# Substitutions in a nanobody against ribosomal protein bS20c

The target is small ribosomal subunit protein bS20c: MANTKSALKSIKKSTRNYIRNRSNKSAVRTIYKRCVNSIAEYTDDTASKVQHQLNFTYSKLDKAVKQGIYHKNKAARKKAQLARLLKLKLNN

The starting nanobody, numbered sequentially along its chain: EVKLVESGGGLVQPGGSLRLSCAASGSISSFLRIGWYRQTPGKQRDLVADIVGFGVIFYGDSVKGRFTISRDNTKNTVYLQMNSLKPEDTAVYYCYGKISRRTQYWGQGTQVTVSS

Computed backbone of the complex, before any changes:
């Protein structure tokens, strides 16, 4: 019979890791949504703030890949979506 | 106020290569878009390539796979490596950059001629 104490520690560790990863994924989605809204509300007066939010969001998408939360292809698609939205706002 | 200066244009045979440079008088990290357009006589300027935000690259359909845009922030310079050149690539190539929707800068243009 397997060591019950060791099995319980393994379950606790897996549960803790799952909750942390879900929370990190939710945070990345929130940051992405804020960036979309920042681009949607773009004015020339907010150009610098939009640039900072975009940089921050790209950094968080890259971190999500390093953490195993996102595949690199998903992060690349999200970055491209944000860049396309920004490009539309910059074209008059 | 930023000044953009292109160089590297010239005459080249089909299948050849050229590398265009665009030197900026200020920091290129402040641009939300920076890249290249080209214009043939009697036509509007067409997108060749640009870098948007912090590194997402878009290419015009006719140049994908043949042209590569890059930048060197330490030299405040944007490059366009043009390979497998065709007569249809003959145009004046313009560097451009946008800091905001209404604030943009254009270089003077550099002629690229691809002729057999």
């Amino acid at each position: 019979m397997a060591n019950t104490k060791s099995a319980l520690k393994s379950i606790k560790k897996s549960t803790r890791n799952y909750i942390r990863n879900r929370s990190n994924k939710s945070a990345v989605r929130t940051i992405y949504k804020r960036c979309v809204n920042s681009i949607a509300e773009y004015t020339d007066d907010t150009a610098s703030k939009v640039q900072h939010q975009l940089n921050f969001t790209y950094s968080k998408l890259d971190k999500a890949v390093k953490q195993g939360i996102y595949h690199k292809n998903k992060a690349a698609r999200k970055k491209a979506q944000l860049a396309r939205l920004l490009k539309l706002k910059l074209n008059n | 106020e930023v000044k953009l200066v292109e160089s590297g244009g010239g005459l080249v045979q089909p299948g050849g290569s050229l590398r265009l440079s665009c030197a900026a008088s200020g920091s290129i990290s402040s641009f939300l878009r920076i890249g290249w357009y080209r214009q043939t006589p009697g036509k509007q300027r067409d997108l060749v390539a640009d870098i948007v935000g912090f590194g997402v690259i878009f290419y015009g359909d006719s140049v994908k796979g043949r042209f590569t845009i890059s930048r060197d922030n330490t030299k405040n310079t944007v490059y366009l490596q043009m390979n497998s050149l065709k007569p249809e690539d003959t145009a004046v190539y313009y560097c451009y950059g946008k800091i905001s929707r209404r604030t943009q800068y254009w270089g003077q243009g550099t002629q690229v001629t691809v002729s057999s």

All structures and binding effects described here are computed predictions, and none has been measured.

## Ser30Leu and Val56Leu

What do leucines at nanobody positions 30 and 56 do? Predicted affinity is lower, so the starting design remains the template. In CDR1, Ser30 only grazes target Gln51, while in CDR2, Val56 nestles against target Tyr58, Lys79, Ala80 and Ala83. A longer side chain might crowd that site, but the variant cannot be placed reliably enough to tell.

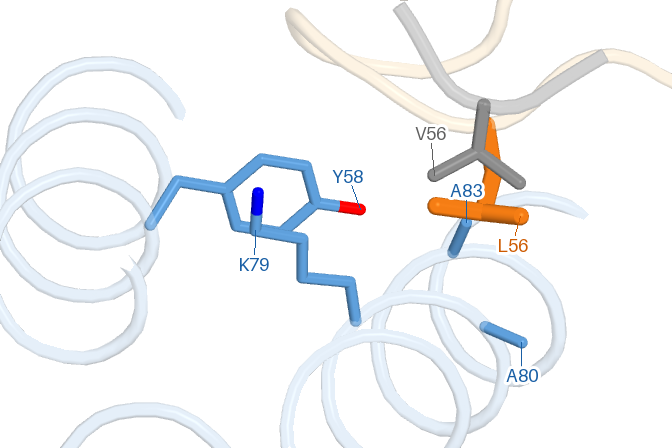
Val56Leu beside target Tyr58, Lys79, Ala80 and Ala83, with the old side chain gray, the new one orange and target residues blue. Throughout, dashed lines are the polar contacts of just the one model drawn; only those that persist from model to model count as bonds in the text.

## Val52Met and Phe54Leu

How does CDR2 take Val52Met with Phe54Leu? The pair is predicted to diminish binding and is dropped. In the template, Val52 rests on target Ala83, and the Phe54 ring lies against target Gln51, Leu54, Asn55 and Tyr58. Leucine may cover that surface less well, although the new binding mode is uncertain.

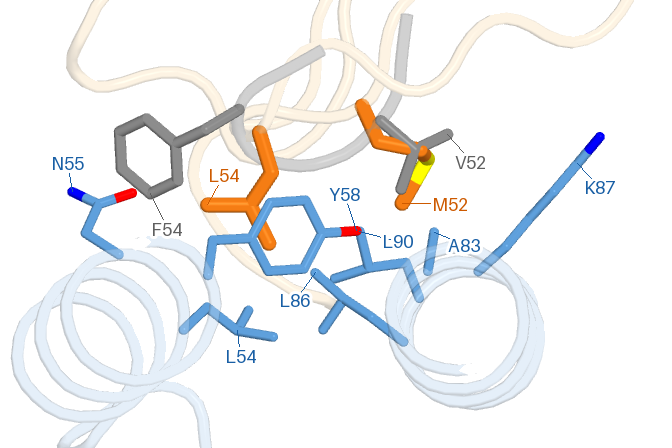
Phe54Leu and Val52Met near target Leu54, Asn55, Tyr58 and Ala83.

## Phe31Asn, Ile99Phe and Arg101Trp

What follows from Phe31Asn in CDR1 with Ile99Phe and Arg101Trp in CDR3? The modelled interaction gets weaker, and the template stands. Phe31 and Ile99 merely brush target Gln51 and Ala47, respectively. Arg101 does more, hydrogen-bonding through its backbone to target Tyr42 and Asp44 and lying against Tyr42, Leu90 and Asn92. That makes its replacement a suspect, but there is no dependable structure to check.

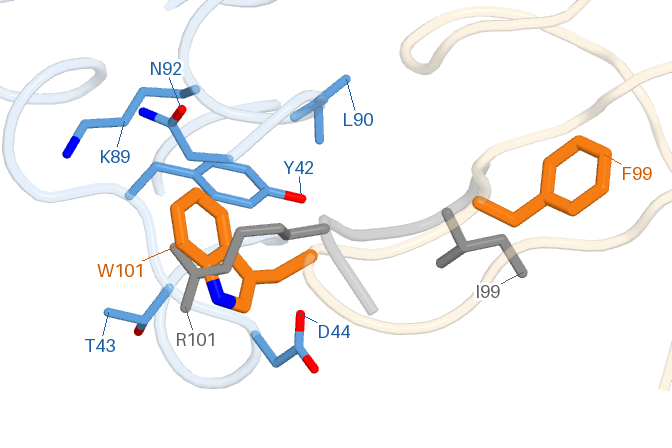
Arg101Trp and Ile99Phe near target Tyr42, Asp44, Leu90 and Asn92.

## Ser30Lys and Arg102Ser

How does the design respond to Ser30Lys with Arg102Ser? Predicted affinity is higher, and this becomes the template. Lys30, like the serine before it, hardly reaches target Gln51. Ser102 keeps the backbone hydrogen bond to target Asp44 and replaces arginine's packing there with a side-chain hydrogen bond. A short hydroxyl donor may suit that carboxylate, though neither substitution is tested alone.

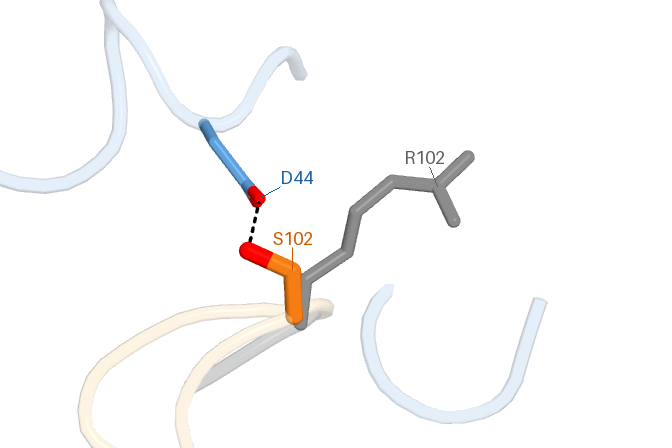
Arg102Ser beside target Asp44.

## Arg33Leu and Gly55Phe

What happens with Arg33Leu in CDR1 and Gly55Phe in CDR2? They are predicted to boost binding greatly, and both enter the template. Arg33 hydrogen-bonds to target Asn91 but puts a positive charge beside target Lys87. Leu33 still leans on that lysine without the like charge, and the binder's Lys98 picks up a hydrogen bond to Asn91.

Where Gly55 makes no lasting contact, Phe55 meets target Tyr58, while the binder's Phe54 withdraws from target Leu54 and Tyr58. Relieved repulsion and new aromatic packing could both contribute.

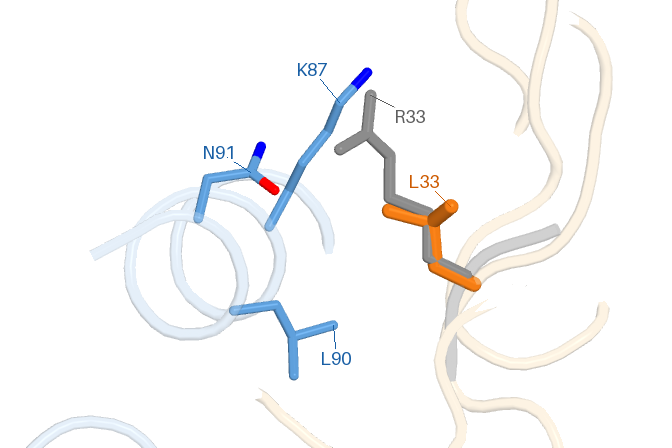
Arg33Leu near target Lys87, Leu90 and Asn91.

## Lys30Asn and Arg101Tyr

Where does Lys30Asn with Arg101Tyr lead? It is predicted to destabilize the complex and is not kept. Position 30 remains at the fringe of target Gln51. Tyr101 preserves arginine's contacts and adds a hydrogen bond to the backbone of target Asn92, but the binder's Lys98 loses its bond to target Asn91. That loss, or the removal of positive charge, may outweigh the gain.

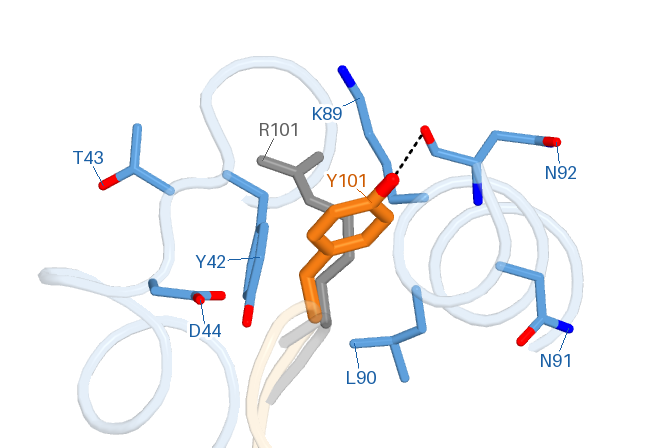
Arg101Tyr near target Tyr42, Asp44, Leu90 and Asn92.

## Asp50Asn and Phe54Tyr

What comes of Asp50Asn and Phe54Tyr in CDR2? The modelled interaction gets weaker, leaving the template unchanged. Asp50 forms a salt bridge with target Lys87, which neutral Asn50 scarcely touches, whereas Tyr54 rests on target Asn55 just as phenylalanine does. The binder's Val52 gains target Leu86, but Leu33 loses target Lys87 and Lys98 loses target Asn91. The missing charge pair is a likely cost.

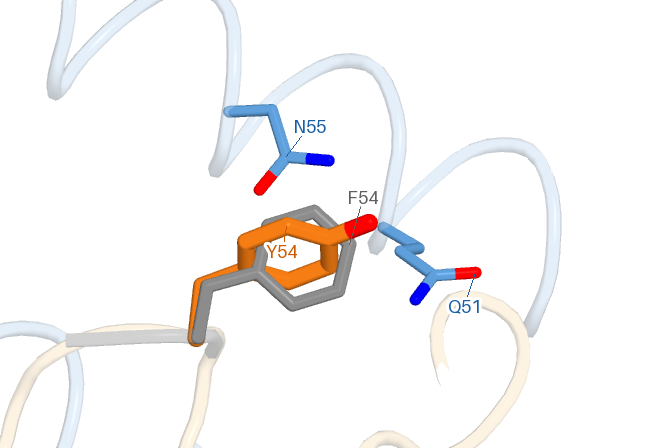
Phe54Tyr beside target Gln51 and Asn55.

## Ile34Met, Gly53Ser and Ile57Ser

What is the effect of Ile34Met, Gly53Ser and Ile57Ser together? They are predicted to stabilize the complex and are carried forward. Positions 34 and 57 have no consistent target contact before or after. Gly53 only skims target Leu54, Asn55 and Tyr58, whereas Ser53 hydrogen-bonds to Asn55, a plausible source of the gain, though indirect effects are possible.

Nearby, the binder's Leu32 shifts from target Leu86 to Ala47. Asp50 now also packs against target Lys87, and Phe55 against target Asn55.

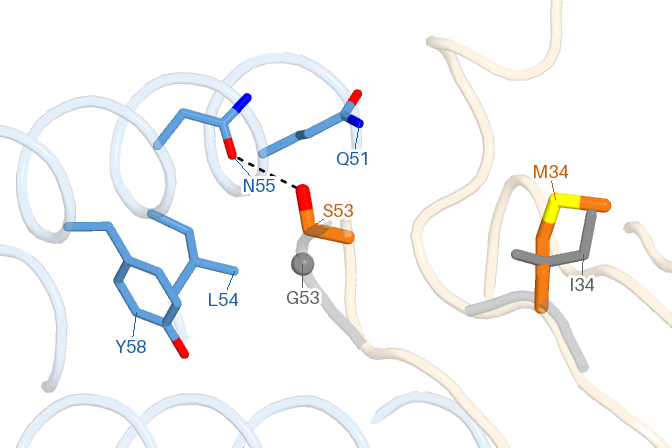
Gly53Ser and Ile34Met, with target Gln51, Leu54, Asn55 and Tyr58.

## Lys30Ser, Leu33Arg and Phe54Gly

What if Lys30Ser and Leu33Arg restore the starting residues, alongside Phe54Gly? Predicted affinity is much lower, so the template holds. Arg33 reaches target Leu90 and Asn91 but again brings like charge to target Lys87, and the binder's Asp50 stops packing on that lysine. Ser30 changes little, and Gly54 gives up a light touch on target Gln51 and Asn55. Renewed repulsion fits the result, though glycine could also loosen CDR2.

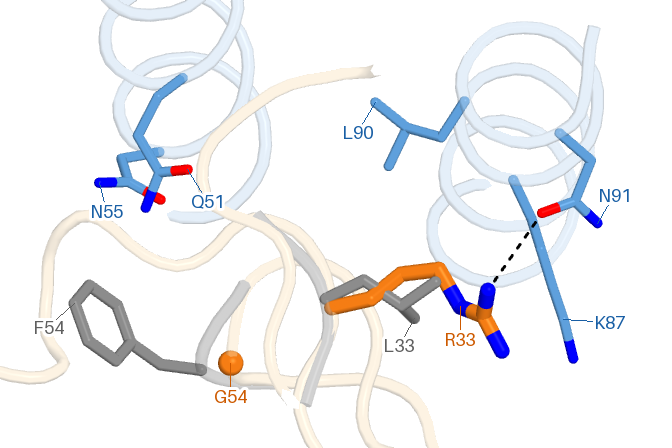
Leu33Arg and Phe54Gly near target Gln51, Asn55, Lys87 and Asn91.

## Leu33Phe, Phe54Val and Phe55Met

How do the hydrophobic exchanges Leu33Phe, Phe54Val and Phe55Met fare? They are predicted to diminish binding and are set aside. Phe33 adds target Leu90 to its Lys87 contact, but Val54 loses touch with the target, and Met55 keeps target Tyr58 while losing Asn55. The binder's Lys98 also loses its hydrogen bond to the backbone of target Leu90, and Arg101 leaves target Asn92. Shape seems to matter beyond hydrophobicity.

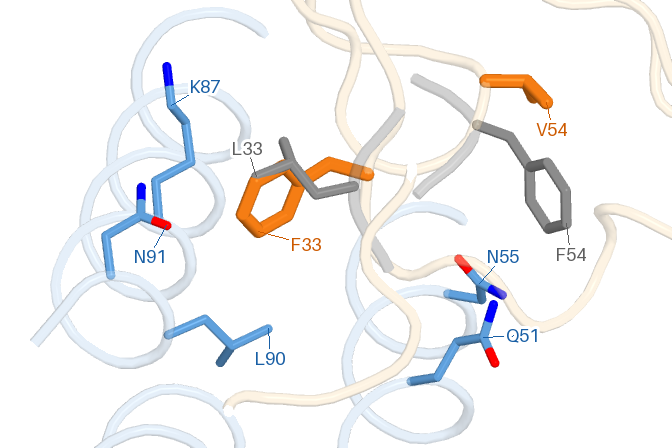
Leu33Phe and Phe54Val near target Gln51, Asn55, Lys87 and Leu90.

## Ser29Asp and Ile99Thr

What do Ser29Asp and Ile99Thr bring? Predicted affinity is essentially unchanged, and the template is retained. Position 29 bonds to target Gln51 through its backbone, which aspartate can do equally well. Thr99, like isoleucine, is only marginally in contact with target Ala47. An added hydrogen bond from the binder's Arg101 to the backbone of target Tyr42 brings no evident benefit.

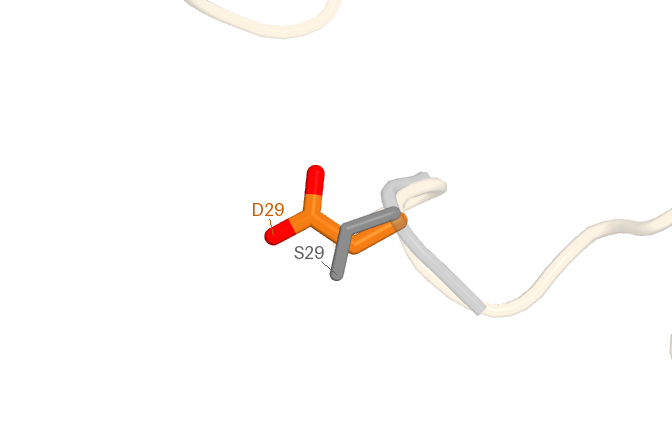
Ser29Asp, with no target residue near enough to be drawn.

## Leu32Val, Phe55Tyr and Arg101Leu

What happens when Leu32Val, Phe55Tyr and Arg101Leu are combined? The modelled interaction gets far weaker, and none is kept. The shorter Val32 holds target Gln51 and Leu90 but misses Ala47. Leu101 gains target Thr43 while losing Asn92 and the backbone bond to Tyr42. Tyr55 retains phenylalanine's contacts, yet the binder's Ser53 no longer bonds to target Asn55. Losses across all three loops probably add up.

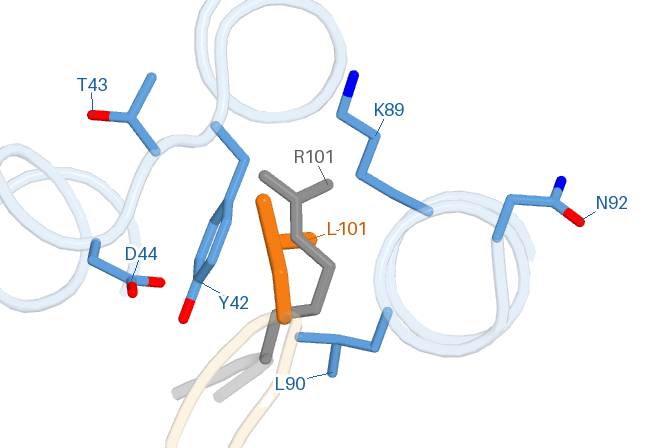
Arg101Leu near target Tyr42, Thr43, Asp44 and Leu90.

## Leu32Arg and Phe54Ile

How does Leu32Arg with Phe54Ile compare? It is predicted to destabilize the complex severely and is discarded. Arg32 loses target Ala47 and sets a charge beside hydrophobic Leu90, probably a poor match, while Ile54 falls out of contact. The binder's Ser53 switches from target Asn55 to Gln51, Ser29 loses its backbone bond to that glutamine, and Val56 parts from target Lys79.

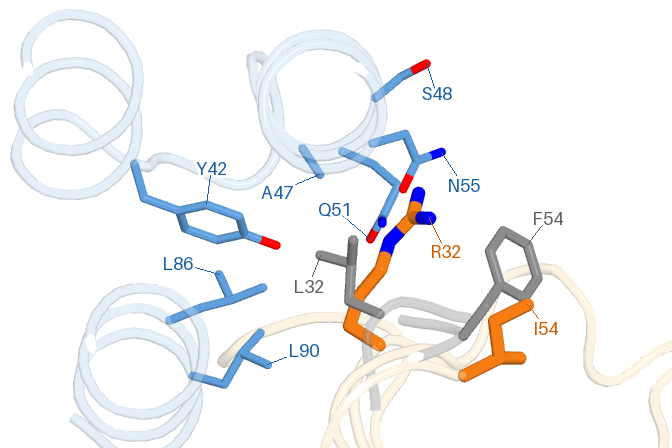
Leu32Arg and Phe54Ile near target Ala47, Gln51, Asn55 and Leu90.

## Ser29Arg and Ser100Pro

What results from Ser29Arg with Ser100Pro? Predicted affinity is much lower, and the template stays. Ser29 makes its backbone bond to target Gln51, and Ser100 sits against target Asp44. Proline restricts the backbone and could distort the CDR3 stretch that holds Asp44, but this remains conjecture because the variant has no trustworthy bound model.

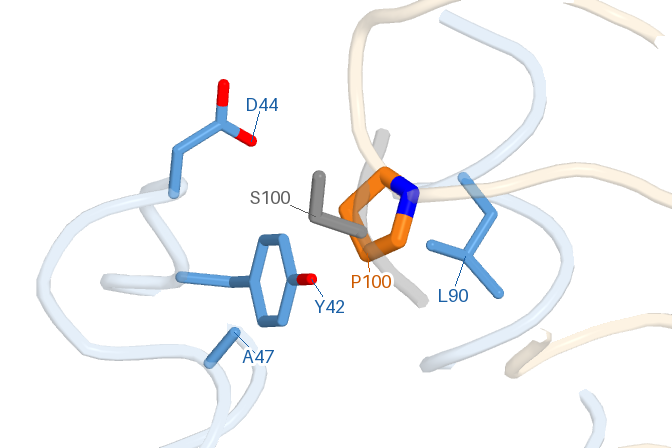
Ser100Pro near target Tyr42, Asp44, Ala47 and Leu90.

## Asp50Tyr and Arg101Asn

What does this round's pairing of Asp50Tyr and Arg101Asn do? It is predicted to diminish binding sharply and is not adopted. Tyr50 touches target Lys87 without a salt bridge, and the binder's Phe58 loses that lysine. Asn101 keeps its backbone bonds and finds target Asn91 and the backbone of Lys89, but no longer packs on Tyr42 or Asn92. The new contacts seem a poor exchange for the old.

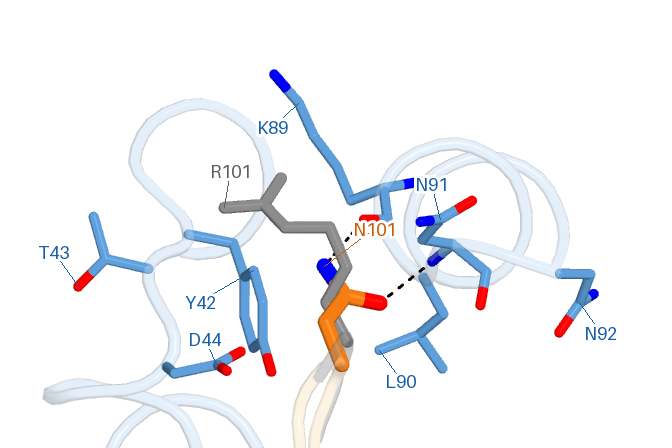
Arg101Asn near target Tyr42, Asp44, Lys89 and Asn91.

## Lys30Arg and Asp50Gly

How does the complex take Lys30Arg with Asp50Gly? The modelled interaction gets much weaker, so the template is unaltered. Arg30 stays peripheral to target Gln51, while Gly50 forfeits both the salt bridge and the packing with target Lys87. The binder's Leu33 loses that lysine too, and Phe58 loses target Ala83 and Arg84. Asp50 therefore appears to anchor the surrounding contacts.

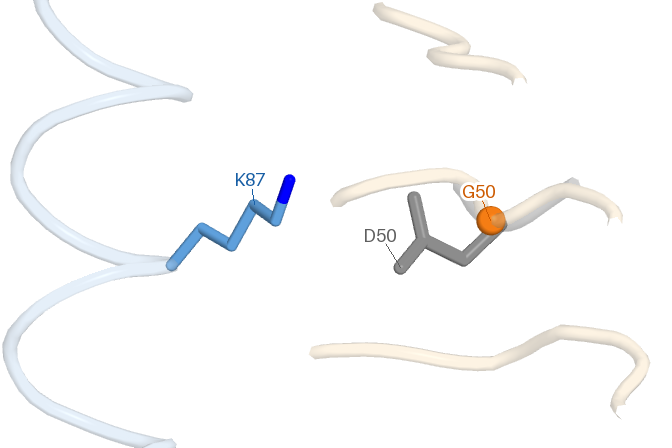
Asp50Gly beside target Lys87.

## Leu32Thr and Ser102His

What changes with Leu32Thr and Ser102His? Predicted affinity is lower, and the pair is left out. Thr32 keeps target Leu90 and gains Leu86 but gives up Ala47 and Gln51. His102 packs on target Asp44 and bonds to it by its side chain, but loses the backbone bond, and the binder's Phe55 slips off target Asn55. Either substitution could be responsible.

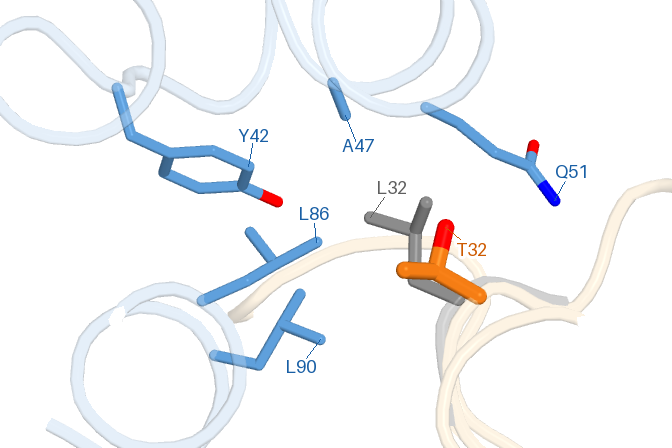
Leu32Thr near target Ala47, Gln51, Leu86 and Leu90.

## Ser100Arg and Arg101Asp

What is the effect of Ser100Arg with Arg101Asp in CDR3? They are predicted to destabilize the complex greatly, and the template is kept. In the template, both positions engage target Asp44. Asp101 might repel that carboxylate, and Arg100 might be too bulky for serine's place, but the modelled arrangement is too uncertain to confirm either.

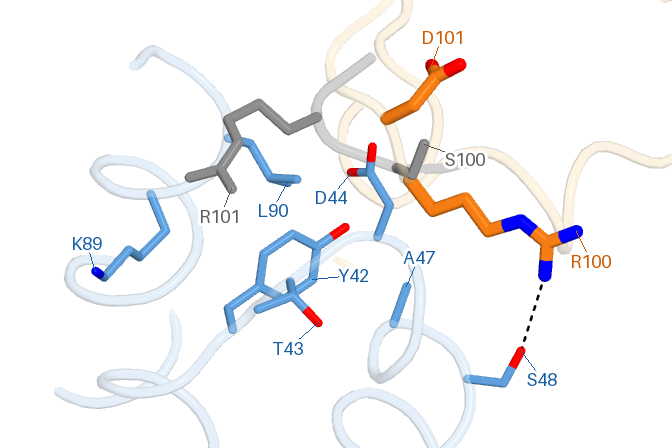
Arg101Asp and Ser100Arg near target Tyr42, Asp44, Ala47 and Leu90.

## Val52Gln, Ser53Lys and Phe55Lys

How does CDR2 fare with Val52Gln, Ser53Lys and Phe55Lys? Predicted affinity is far lower, and the set is dropped. Gln52 adds a hydrogen bond to the backbone of target Ala83, Lys53 bonds to target Gln51 instead of Asn55, and Lys55 makes no lasting contact. The binder's Phe54 returns to target Leu54 and Tyr58, but CDR1 loses contacts with target Ala47, Gln51 and Lys87. Losing the ring and adding lysines near a basic surface may both hurt.

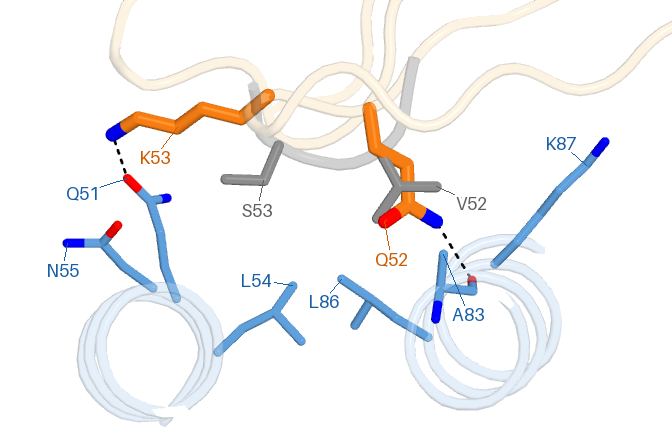
Val52Gln and Ser53Lys near target Gln51, Asn55, Ala83 and Lys87.

## The resulting design

The best design carries Ser30Lys, Arg33Leu, Ile34Met, Gly53Ser, Gly55Phe, Ile57Ser and Arg102Ser. Its interface is modelled with confidence, and its predicted affinity is much higher than at the start.

Its sequence is: EVKLVESGGGLVQPGGSLRLSCAASGSISKFLLMGWYRQTPGKQRDLVADIVSFFVSFYGDSVKGRFTISRDNTKNTVYLQMNSLKPEDTAVYYCYGKISRSTQYWGQGTQVTVSS

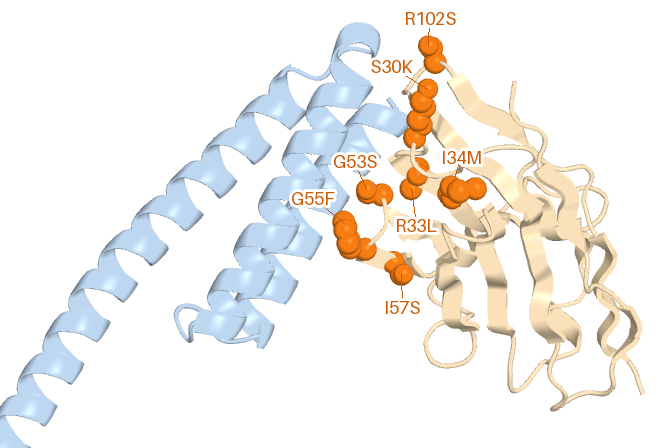
The final complex, with the target pale blue, the binder pale orange and side chains that differ from the start as orange spheres.

## What does this target want from a binder?

Since substitutions always come in groups, single-position preferences are inferences. Around target Lys87, the predictions favor an acidic Asp50 and an uncharged Leu33 in the binder. Along the target's helices, they favor the binder's Leu32 against Ala47, Gln51 and Leu90, its small hydroxyl-bearing Ser53 at Asn55, and its aromatic Phe55 on Tyr58. The binder's Val52, Val56 and Phe58 cover the patch around target Ala83.

In CDR3, the favored arrangement has Lys98 bonding to target Leu90 and Asn91, long Arg101 spanning target Tyr42, Leu90 and Asn92, and serines at 100 and 102 beside target Asp44. Binder positions 29 and 99 tolerate aspartate and threonine.

The predictions argue against neutralizing the binder's Asp50, placing positive charge at 32 or 33, or disturbing the backbone from 100 to 102. Replacing its Arg101 or Phe54 also accompanies weaker predicted binding every time, although the slight contacts Phe54 retains do not explain why.